# An antibody Fv on the aromatic face of Q9YH85

The binder, an antibody Fv, covered a patch of strands and loops on the protein with UniProt accession Q9YH85, where exposed aromatic rings lay among a few charged side chains. Every structure and binding outcome here was computed, and none was measured.

Target: ASCIVSGYGHYLTFDGFSFDFQSSCALVLCTTIHGACERSDTFPTFTVTVTAKNEDRDTSLACVVKQVEVEVFNYYIVIHRAYKYTVMINNERLYLPLKLGQGKVNIFAFGFHIVVETDFGLKVVYDWKTFLSVTIPRSFQNLTYGLCGRYNGNPDDDLVAAGGTPRFGVTDFVQSWAKRDTFCR

Starting design: VH: QVQLVQSGAEVKKPGSSVKVSCKASGYTFSSYFMSWVRQAPGQGLEWIGGIIPEFGWANYNAKFQGRVTITVDKSTTTAYMELSSLRSEDTAVYFCARESGRSYPWGMDVWGQGTTVTVSS VL: DIQMTQSPSSLSASVGDRVTITCKASQSIDSYVAWYQQKPGKAPKFLIYAASSLQSGVPDRFSGSGSGTDFTLTISSLQPEDFATYFCQQSYDNPYTFGQGTKLEIK

This is the structural model for those sequences.
């Protein structure tokens, strides 16, 4: 299943629920680590975080995906649109392509996108601009939390994981998945 | 061996459309970006767009956005480019070309033989 | 769009000559430049990638250099088969763009 972030703050969850929200906060899209018990040797743990911003360009303001973070295994991977074709791995900037841990994580360019693939089937695809896709295998059903929802086949409960009703849940839901520690709006 | 083989020459009337095929062989089709490039008589090269075959996602030169559709059929390892609302200035040789290496945007290392499209009244 | 400006647009040279073709990008593109050779009626042939790396099977009389905005293709000792049109291409951003071409003719 795939979760998508696209231009102007558009989100599509693993279960097909869509919503719009604009925030400059770093937001957790998909994680296996929040409150749930399934962090273990049985399944790999990971977190994918997205940061958007308004970009004041020639003709219009646009909401772009500024930064994507992937935490997986012992790697903290930061992809920032200003540093195209490079990534930060554990605070060291490296050029593509990268093969980490004997192929546990592969990071490469493909067309106008960067791809992060893991050996367990996590795939993160980012176009350096406005499009981000997170794909996880079926084995992660009911094991994930975040803005991408629960991956349980029910789009109606995707917003409940962070504590809100669907009517008020979009704002509260999104803000509950914001990483704390910086002023963001 | 890596090879791209394109469909034959086409003569078209203004306002019609053309669909050019590009059959790939000798490599893992889904793993390499496929571009379409054209060349008008006596002119330089112009990139039309391309596609990530694994995902079916196309990117287009904005000049052609709205008139071009690029697709793939993974089961036959064939890429297609369809250009609509043809004009006389669309007369050109159209090439498919595979991007070198899945890991770096290095350029196009394998090209099809070209398909001549002539647009005349 | 990133413009790629080649010079000269045409050039006459003799076998054995050293030839230099330049390509200037309208913005910094690091080293994401490729060079192609094209003979009449044929598809372009891939020569140089990453500004300076030689494609397999390309004679070593061809070389490339540059980064940022200014790039060159050099043929150190021209051979009869090198008379062709040469193109640079940036692969940094959408859309891919080519220089206008440099036609290399026999003197």
């Amino acid at each position: 299943a795939s979760c998508i972030v696209s231009g102007y703050g558009h989100y599509l969850t693993f279960d097909g629920f869509s919503f719009d929200f604009q925030s400059s906060c770093a937001l957790v899209l998909c994680t296996t680590i929040h409150g749930a018990c399934e962090r273990s040797d049985t399944f790999p743990t990971f977190t994918v975080t997205v940061t958007a911003k308004n970009e004041d360009r020639d003709t219009s303001l646009a909401c772009v995906v500024k930064q994507v973070e992937v935490e997986v295994f012992n790697y903290y991977i930061v992809i920032h649109r200003a540093y195209k074709y490079t990534v930060m791995i554990n605070n060291e900037r490296l050029y593509l392509p990268l093969k980490l841990g004997q192929g546990k994580v592969n990071i490469f360019a493909f067309g106008f996108h960067i791809v992060v693939e893991t050996d367990f089937g996590l795939k993160v695809v980012y176009d350096w601009k406005t499009f981000l896709s997170v794909t996880i295998p079926r084995s992660f059903q009911n094991l994930t939390y975040g803005l991408c929802g629960r991956y349980n086949g029910n789009p109606d409960d995707d917003l409940v994981a962070a504590g809100g009703t669907p009517r008020f849940g979009v704002t509260d839901f999104v803000q509950s998945w914001a990483k704390r520690d910086t002023f963001c709006r | 061996q890596v090879q791209l083989v394109q469909s034959g020459a086409e003569v078209k009337k203004p306002g019609s459309s053309v669909k050019v095929s590009c059959k790939a062989s000798g490599y893992t089709f889904s793993s390499y970006f496929m571009s379409w490039v054209r060349q008008a008589p006596g002119q330089g090269l112009e990139w039309i767009g391309g596609i990530i075959p694994e995902f079916g996602w196309a990117n287009y030169n904005a000049k052609f956005q709205g008139r071009v559709t690029i697709t793939v059929d993974k089961s036959t390892t064939t890429a297609y480019m369809e250009l609509s609302s043809l004009r006389s200035e669309d007369t050109a040789v159209y090439f498919c070309a595979r991007e070198s290496g899945r890991s770096y945007p290095w350029g196009m290392d394998v090209w099809g033989q070209g398909t001549t499209v002539t647009v005349s009244s | 769009d990133i413009q790629m400006t080649q010079s000269p647009s045409s050039l006459s040279a003799s076998v054995g000559d050293r030839v230099t073709i330049t390509c200037k990008a309208s913005q910094s593109i690091d080293s994401y430049v490729a060079w192609y050779q094209q003979k009449p009626g044929k598809a372009p042939k891939f020569l140089i990638y990453a500004a300076s790396s030689l494609q397999s099977g390309v004679p070593d009389r061809f070389s490339g250099s540059g980064s940022g905005t200014d790039f060159t293709l050099t043929i150190s000792s021209l051979q009869p088969e090198d008379f062709a049109t040469y193109f640079c291409q940036q692969s940094y951003d959408n859309p891919y763009t080519f220089g206008q071409g440099t036609k290399l003719e026999i003197k």

Numbering is sequential along each chain. Binder residues are marked heavy or light, and unmarked residues are the target's.

## Heavy CDR2 and CDR3 around F110 and F112

Step 1 was heavy W57->Y + E99->Y + W106->Y. Heavy W57 had rested on H113, V125 and F131, heavy E99 grazed G111, and heavy W106 had no lasting contact. The predicted binding call was a probable loss, so the start remained the working design. The pose shifted: heavy Y57 kept only F131, and heavy Y99 met F112 while heavy N59 and light N94 lost it. The added ring may have crowded that site.

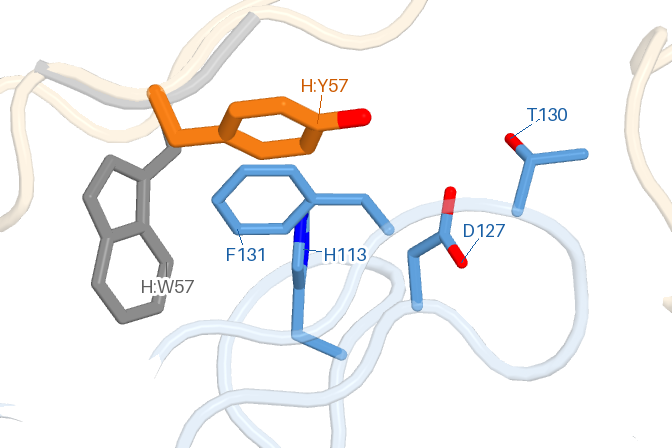
Heavy W57->Y near H113 and F131, with the old side chain overlaid on the new pose in gray, the new one in orange and target residues in blue. Throughout, dashed lines are the polar contacts of just the one model drawn; some don't hold up in repeat predictions, and the text doesn't count them.

Step 2 tried heavy S30->L + Y104->W + P105->F. Heavy S30 had brushed F110, heavy Y104 skimmed L96 and A109, and heavy P105 sat against Y85. The binder was expected to bind about as tightly, and the swaps were dropped. Heavy W104 reached Y85, A109, G111 and F112, but heavy F105 left Y85, so gains and losses may have cancelled.

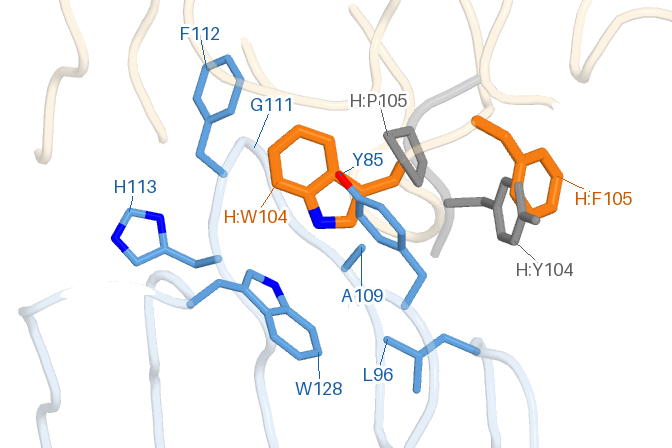
Heavy Y104->W + P105->F with Y85, L96, A109 and F112.

Step 3 combined heavy S35->N + W57->Y + N59->Y. Heavy S35 had been off the target, heavy W57 on H113, V125 and F131, and heavy N59 on F112. Modelled binding came out about equal, so the working design stayed. In a shifted pose, heavy Y59 hydrogen-bonded to H113 and D127, perhaps offsetting heavy Y57's retreat to F131 alone.

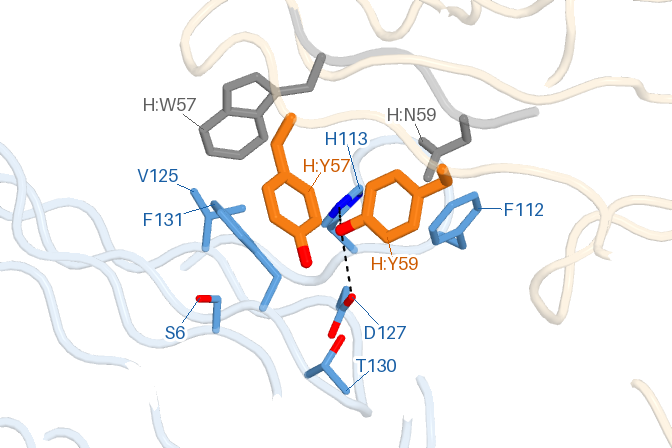
Heavy N59->Y + W57->Y with F112, H113, D127 and F131.

Step 4 made heavy S31->D + W57->Y + S100->P + Y104->W + W106->Y. Among the old residues, only heavy W57 had packed firmly, on H113, V125 and F131. Heavy S31 grazed F110, and heavy Y104 grazed L96 and A109. Against the target, this made for a better predicted binder, which became the working design.

This time heavy Y57 held the tryptophan's partners, and heavy W104 lay on P97. Heavy R102 and heavy S103 formed backbone hydrogen bonds with the A109 backbone, and the arginine also settled against F110. Proline restricts a backbone, so heavy P100 may have shaped the loop for pairing with that strand, though no swap was tested alone.

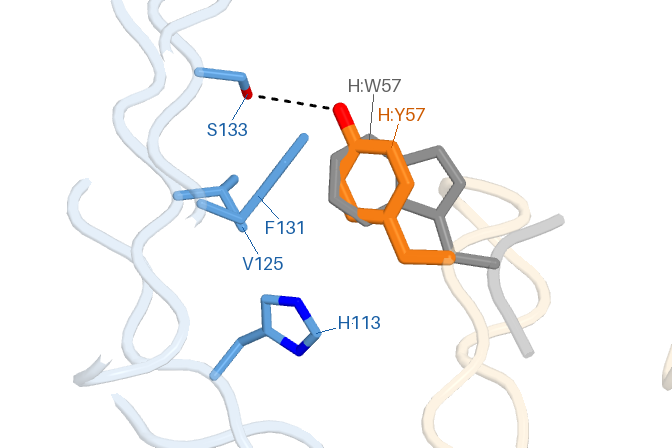
Heavy W57->Y with H113, V125, F131 and S133.

## The rim near Y95 and the flank of heavy CDR2

Step 5 paired heavy W104->Y + light D30->Y. The tryptophan had leaned on P97, and the aspartate hydrogen-bonded to Y95. The thing to know was that the predicted interaction hardly changed, and neither swap was kept. Heavy Y104 only skimmed L96, P97 and A109, and light Y30 made no stable contact, suggesting that these rim interactions contributed little.

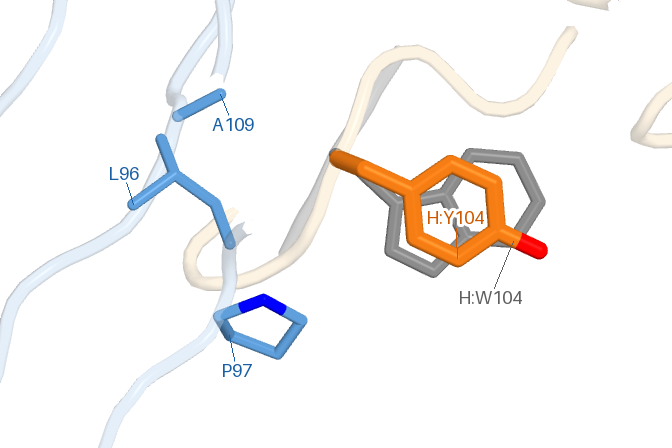
Heavy W104->Y with L96, P97 and A109.

Step 6 was heavy A58->T, at a position with no persistent target contact. It didn't move computed binding and was left out. The threonine found no partner either, which probably explains the indifference.

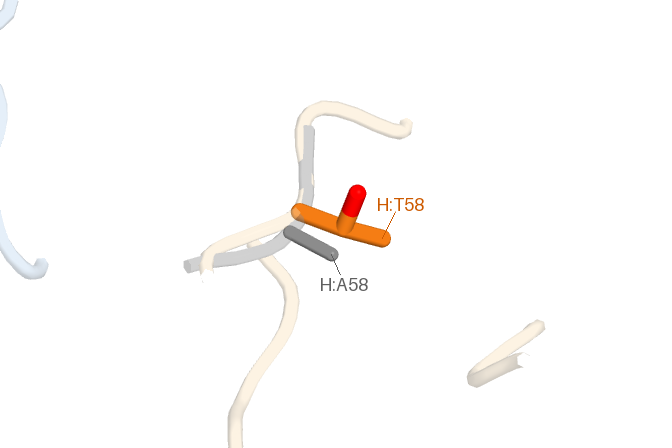
Heavy A58->T, with no target residue close enough to draw.

## The CDR3 loops beside Y85 and A109

Step 7 tried heavy G107->A + light S91->L. The glycine had no regular partner, and the serine brushed Y85. The predicted call was no change, so the working design stood. Light L91 still only brushed Y85. Heavy W104 gained Y85 and L96, but the backbone bonds to A109 disappeared. Possibly the alanine's methyl altered the loop, trading strand pairing for packing.

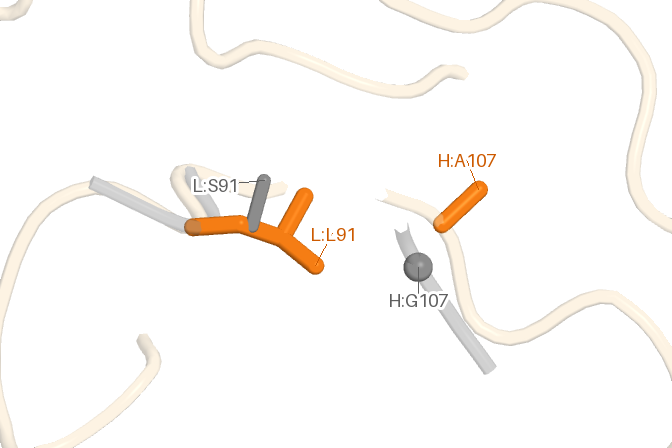
Light S91->L + heavy G107->A, with no target residue within drawing range.

Step 8 made heavy S103->V + light V33->L. Heavy S103 had paired with the A109 backbone, while light V33 lay off the interface. The binder was expected to hold just as tightly, and the pair was set aside. Heavy F55 slipped off V125, but heavy V103 preserved the A109 bond, as would suit an interaction made by main-chain atoms.

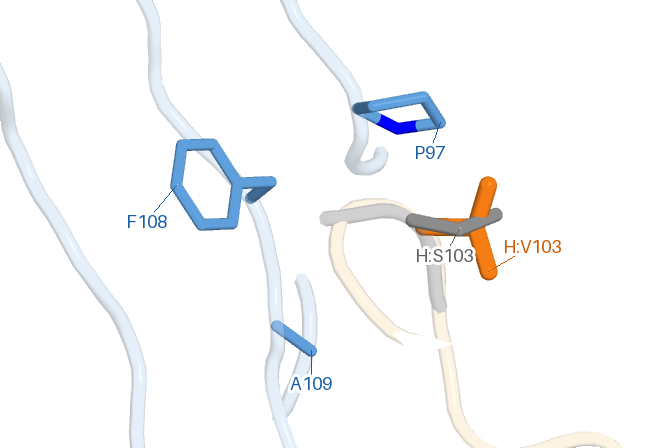
Heavy S103->V with P97, F108 and A109.

Step 9 took light S91->L alone, where the serine had grazed Y85. Predicted binding came out slightly stronger, and the swap joined the working design. Leucine touched Y85 just as lightly, so the contacts did not explain the gain.

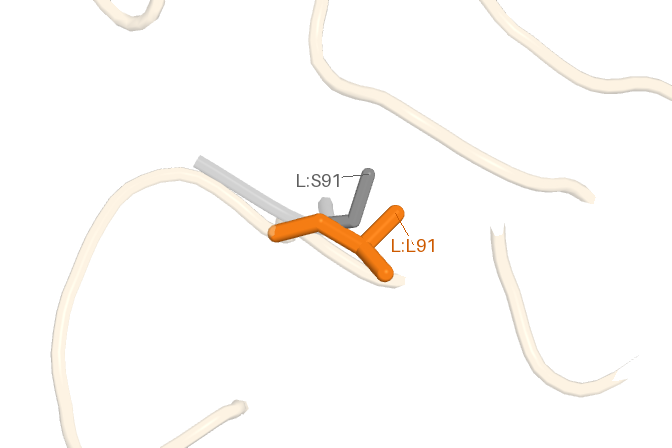
Light S91->L, with no target residue near enough to show.

Step 10 repeated heavy S103->V + light V33->L on this new background, replacing the serine bonded to A109 and the valine that lacked a partner. It made for an essentially unchanged binder in the prediction and was not carried forward. Heavy W104 gained packing on P97 and heavy F55 lost K123, perhaps an even trade, while the A109 bond survived again.

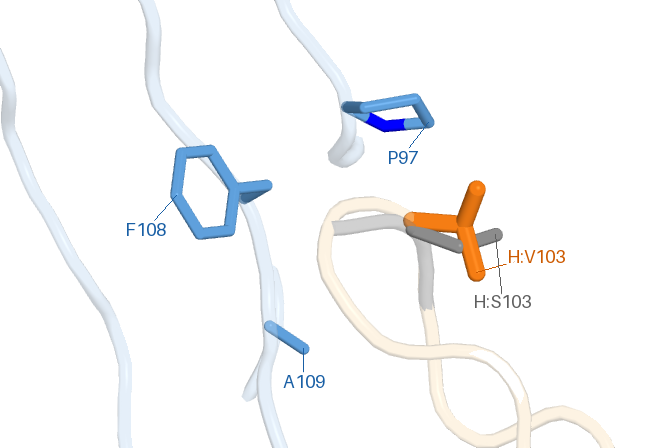
Heavy S103->V beside P97, F108 and A109.

## The heavy loops along the edges of the patch

Step 11 combined heavy D31->S + heavy W104->Y + light V33->L. Heavy D31 had grazed F110, heavy W104 by now only skimmed L96, P97 and A109, and light V33 had no partner. These swaps left the modelled interaction alone and were dropped. The replacements made the same faint contacts, suggesting that neither heavy D31 nor heavy W104 was needed to sustain step 4's gain.

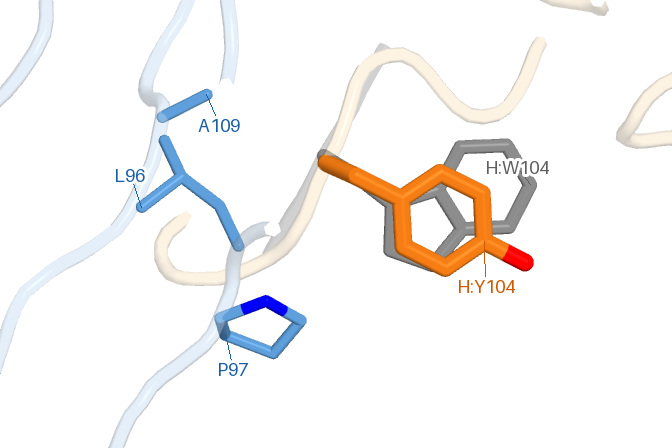
Heavy W104->Y beside L96, P97 and A109.

Step 12 was heavy A58->T + S103->T + Y106->L. Of these, only heavy S103 had engaged the target, at A109. The set didn't shift predicted binding, and the working design stayed. Heavy T103 kept the backbone bond and the other two remained out of contact, so the target presumably met much the same surface.

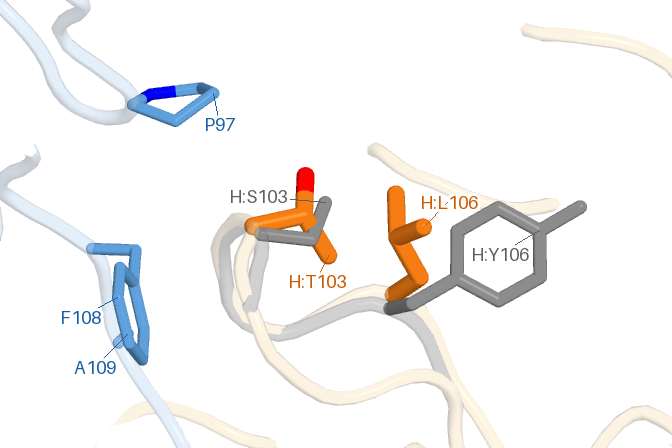
Heavy S103->T + Y106->L with P97, F108 and A109.

Step 13 tried just heavy A58->T + Y106->L, where neither old residue had a steady partner. The computed call was no change, and neither was adopted. The new side chains also stayed clear of the target, consistent with both positions being tolerant.

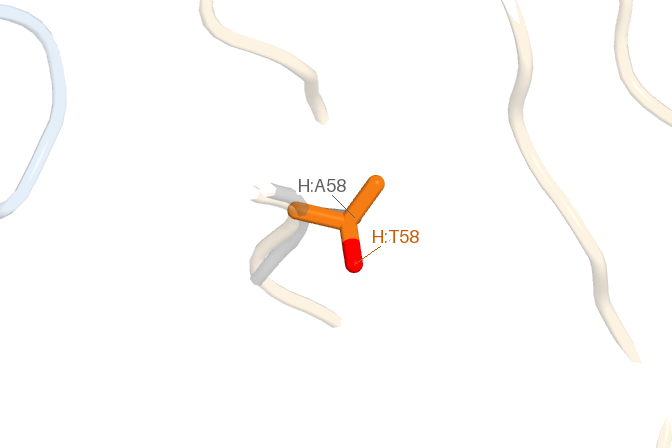
Heavy A58->T, with no target residue in drawing range.

Step 14 made heavy F55->L + A58->T + S103->T + W104->Y. Heavy F55 had pressed on V115 and K123, heavy A58 had no partner, heavy S103 bonded to A109, and heavy W104 skimmed L96, P97 and A109. With these swaps, the binder was expected to bind more tightly, and it became the working design.

Heavy L55 kept K123, heavy T58 brushed H113, and heavy T103 and heavy Y104 retained their predecessors' contacts. Heavy N59 gained a hydrogen bond to the F112 backbone and light D30 one to Y95, while heavy F33 lost F112 and light Y92 lost its bond to K84. Only heavy F55->L had not already appeared in a neutral step. The smaller leucine may have let the loop seat better, but it was never isolated.

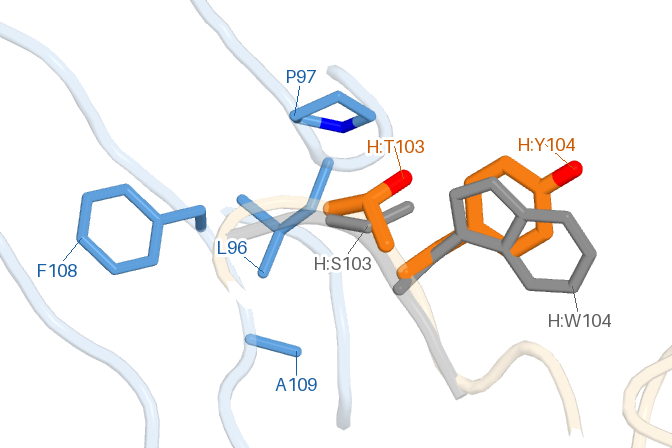
Heavy S103->T + W104->Y with L96, P97, F108 and A109.

## The whole interface

Step 14 gave the best design overall, predicted to bind far better than the start. It carried heavy S31->D + F55->L + W57->Y + A58->T + S100->P + S103->T + W106->Y, together with light S91->L.

Final design: VH: QVQLVQSGAEVKKPGSSVKVSCKASGYTFSDYFMSWVRQAPGQGLEWIGGIIPELGYTNYNAKFQGRVTITVDKSTTTAYMELSSLRSEDTAVYFCAREPGRTYPYGMDVWGQGTTVTVSS VL: DIQMTQSPSSLSASVGDRVTITCKASQSIDSYVAWYQQKPGKAPKFLIYAASSLQSGVPDRFSGSGSGTDFTLTISSLQPEDFATYFCQQLYDNPYTFGQGTKLEIK

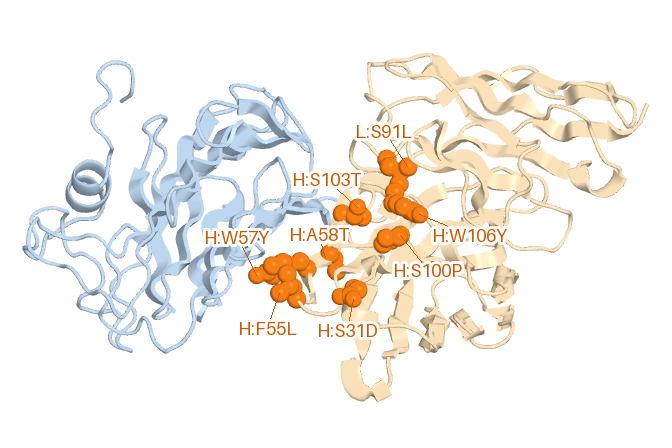
The final complex, with the target pale blue, the binder pale orange and side chains that differ from the start as orange spheres.

The predictions favored covering the target's rings with aromatic and hydrophobic side chains: heavy F33 and heavy I52 on F110, heavy W47 and light Y96 on F112, and heavy P105, light Y32 and light Y92 on Y85. Heavy Y57 lay on V125 and F131 and hydrogen-bonded to S133, though its fit depended on the accompanying swaps. Leucine was slightly preferred at light 91 and possibly helped at heavy 55.

The favored polar contacts were heavy N59's bonds to F112 and H113, salt bridges from heavy R102 to E117 and light D93 to K84, and backbone pairing of heavy 102 and 103 with A109. Serine, valine and threonine all served at heavy 103. Extra bulk at heavy 104 brought no evident predicted benefit. The swaps to treat warily, though neither was tested alone, were heavy E99->Y, part of the one probable loss, and heavy G107->A, which coincided with losing the A109 pairing.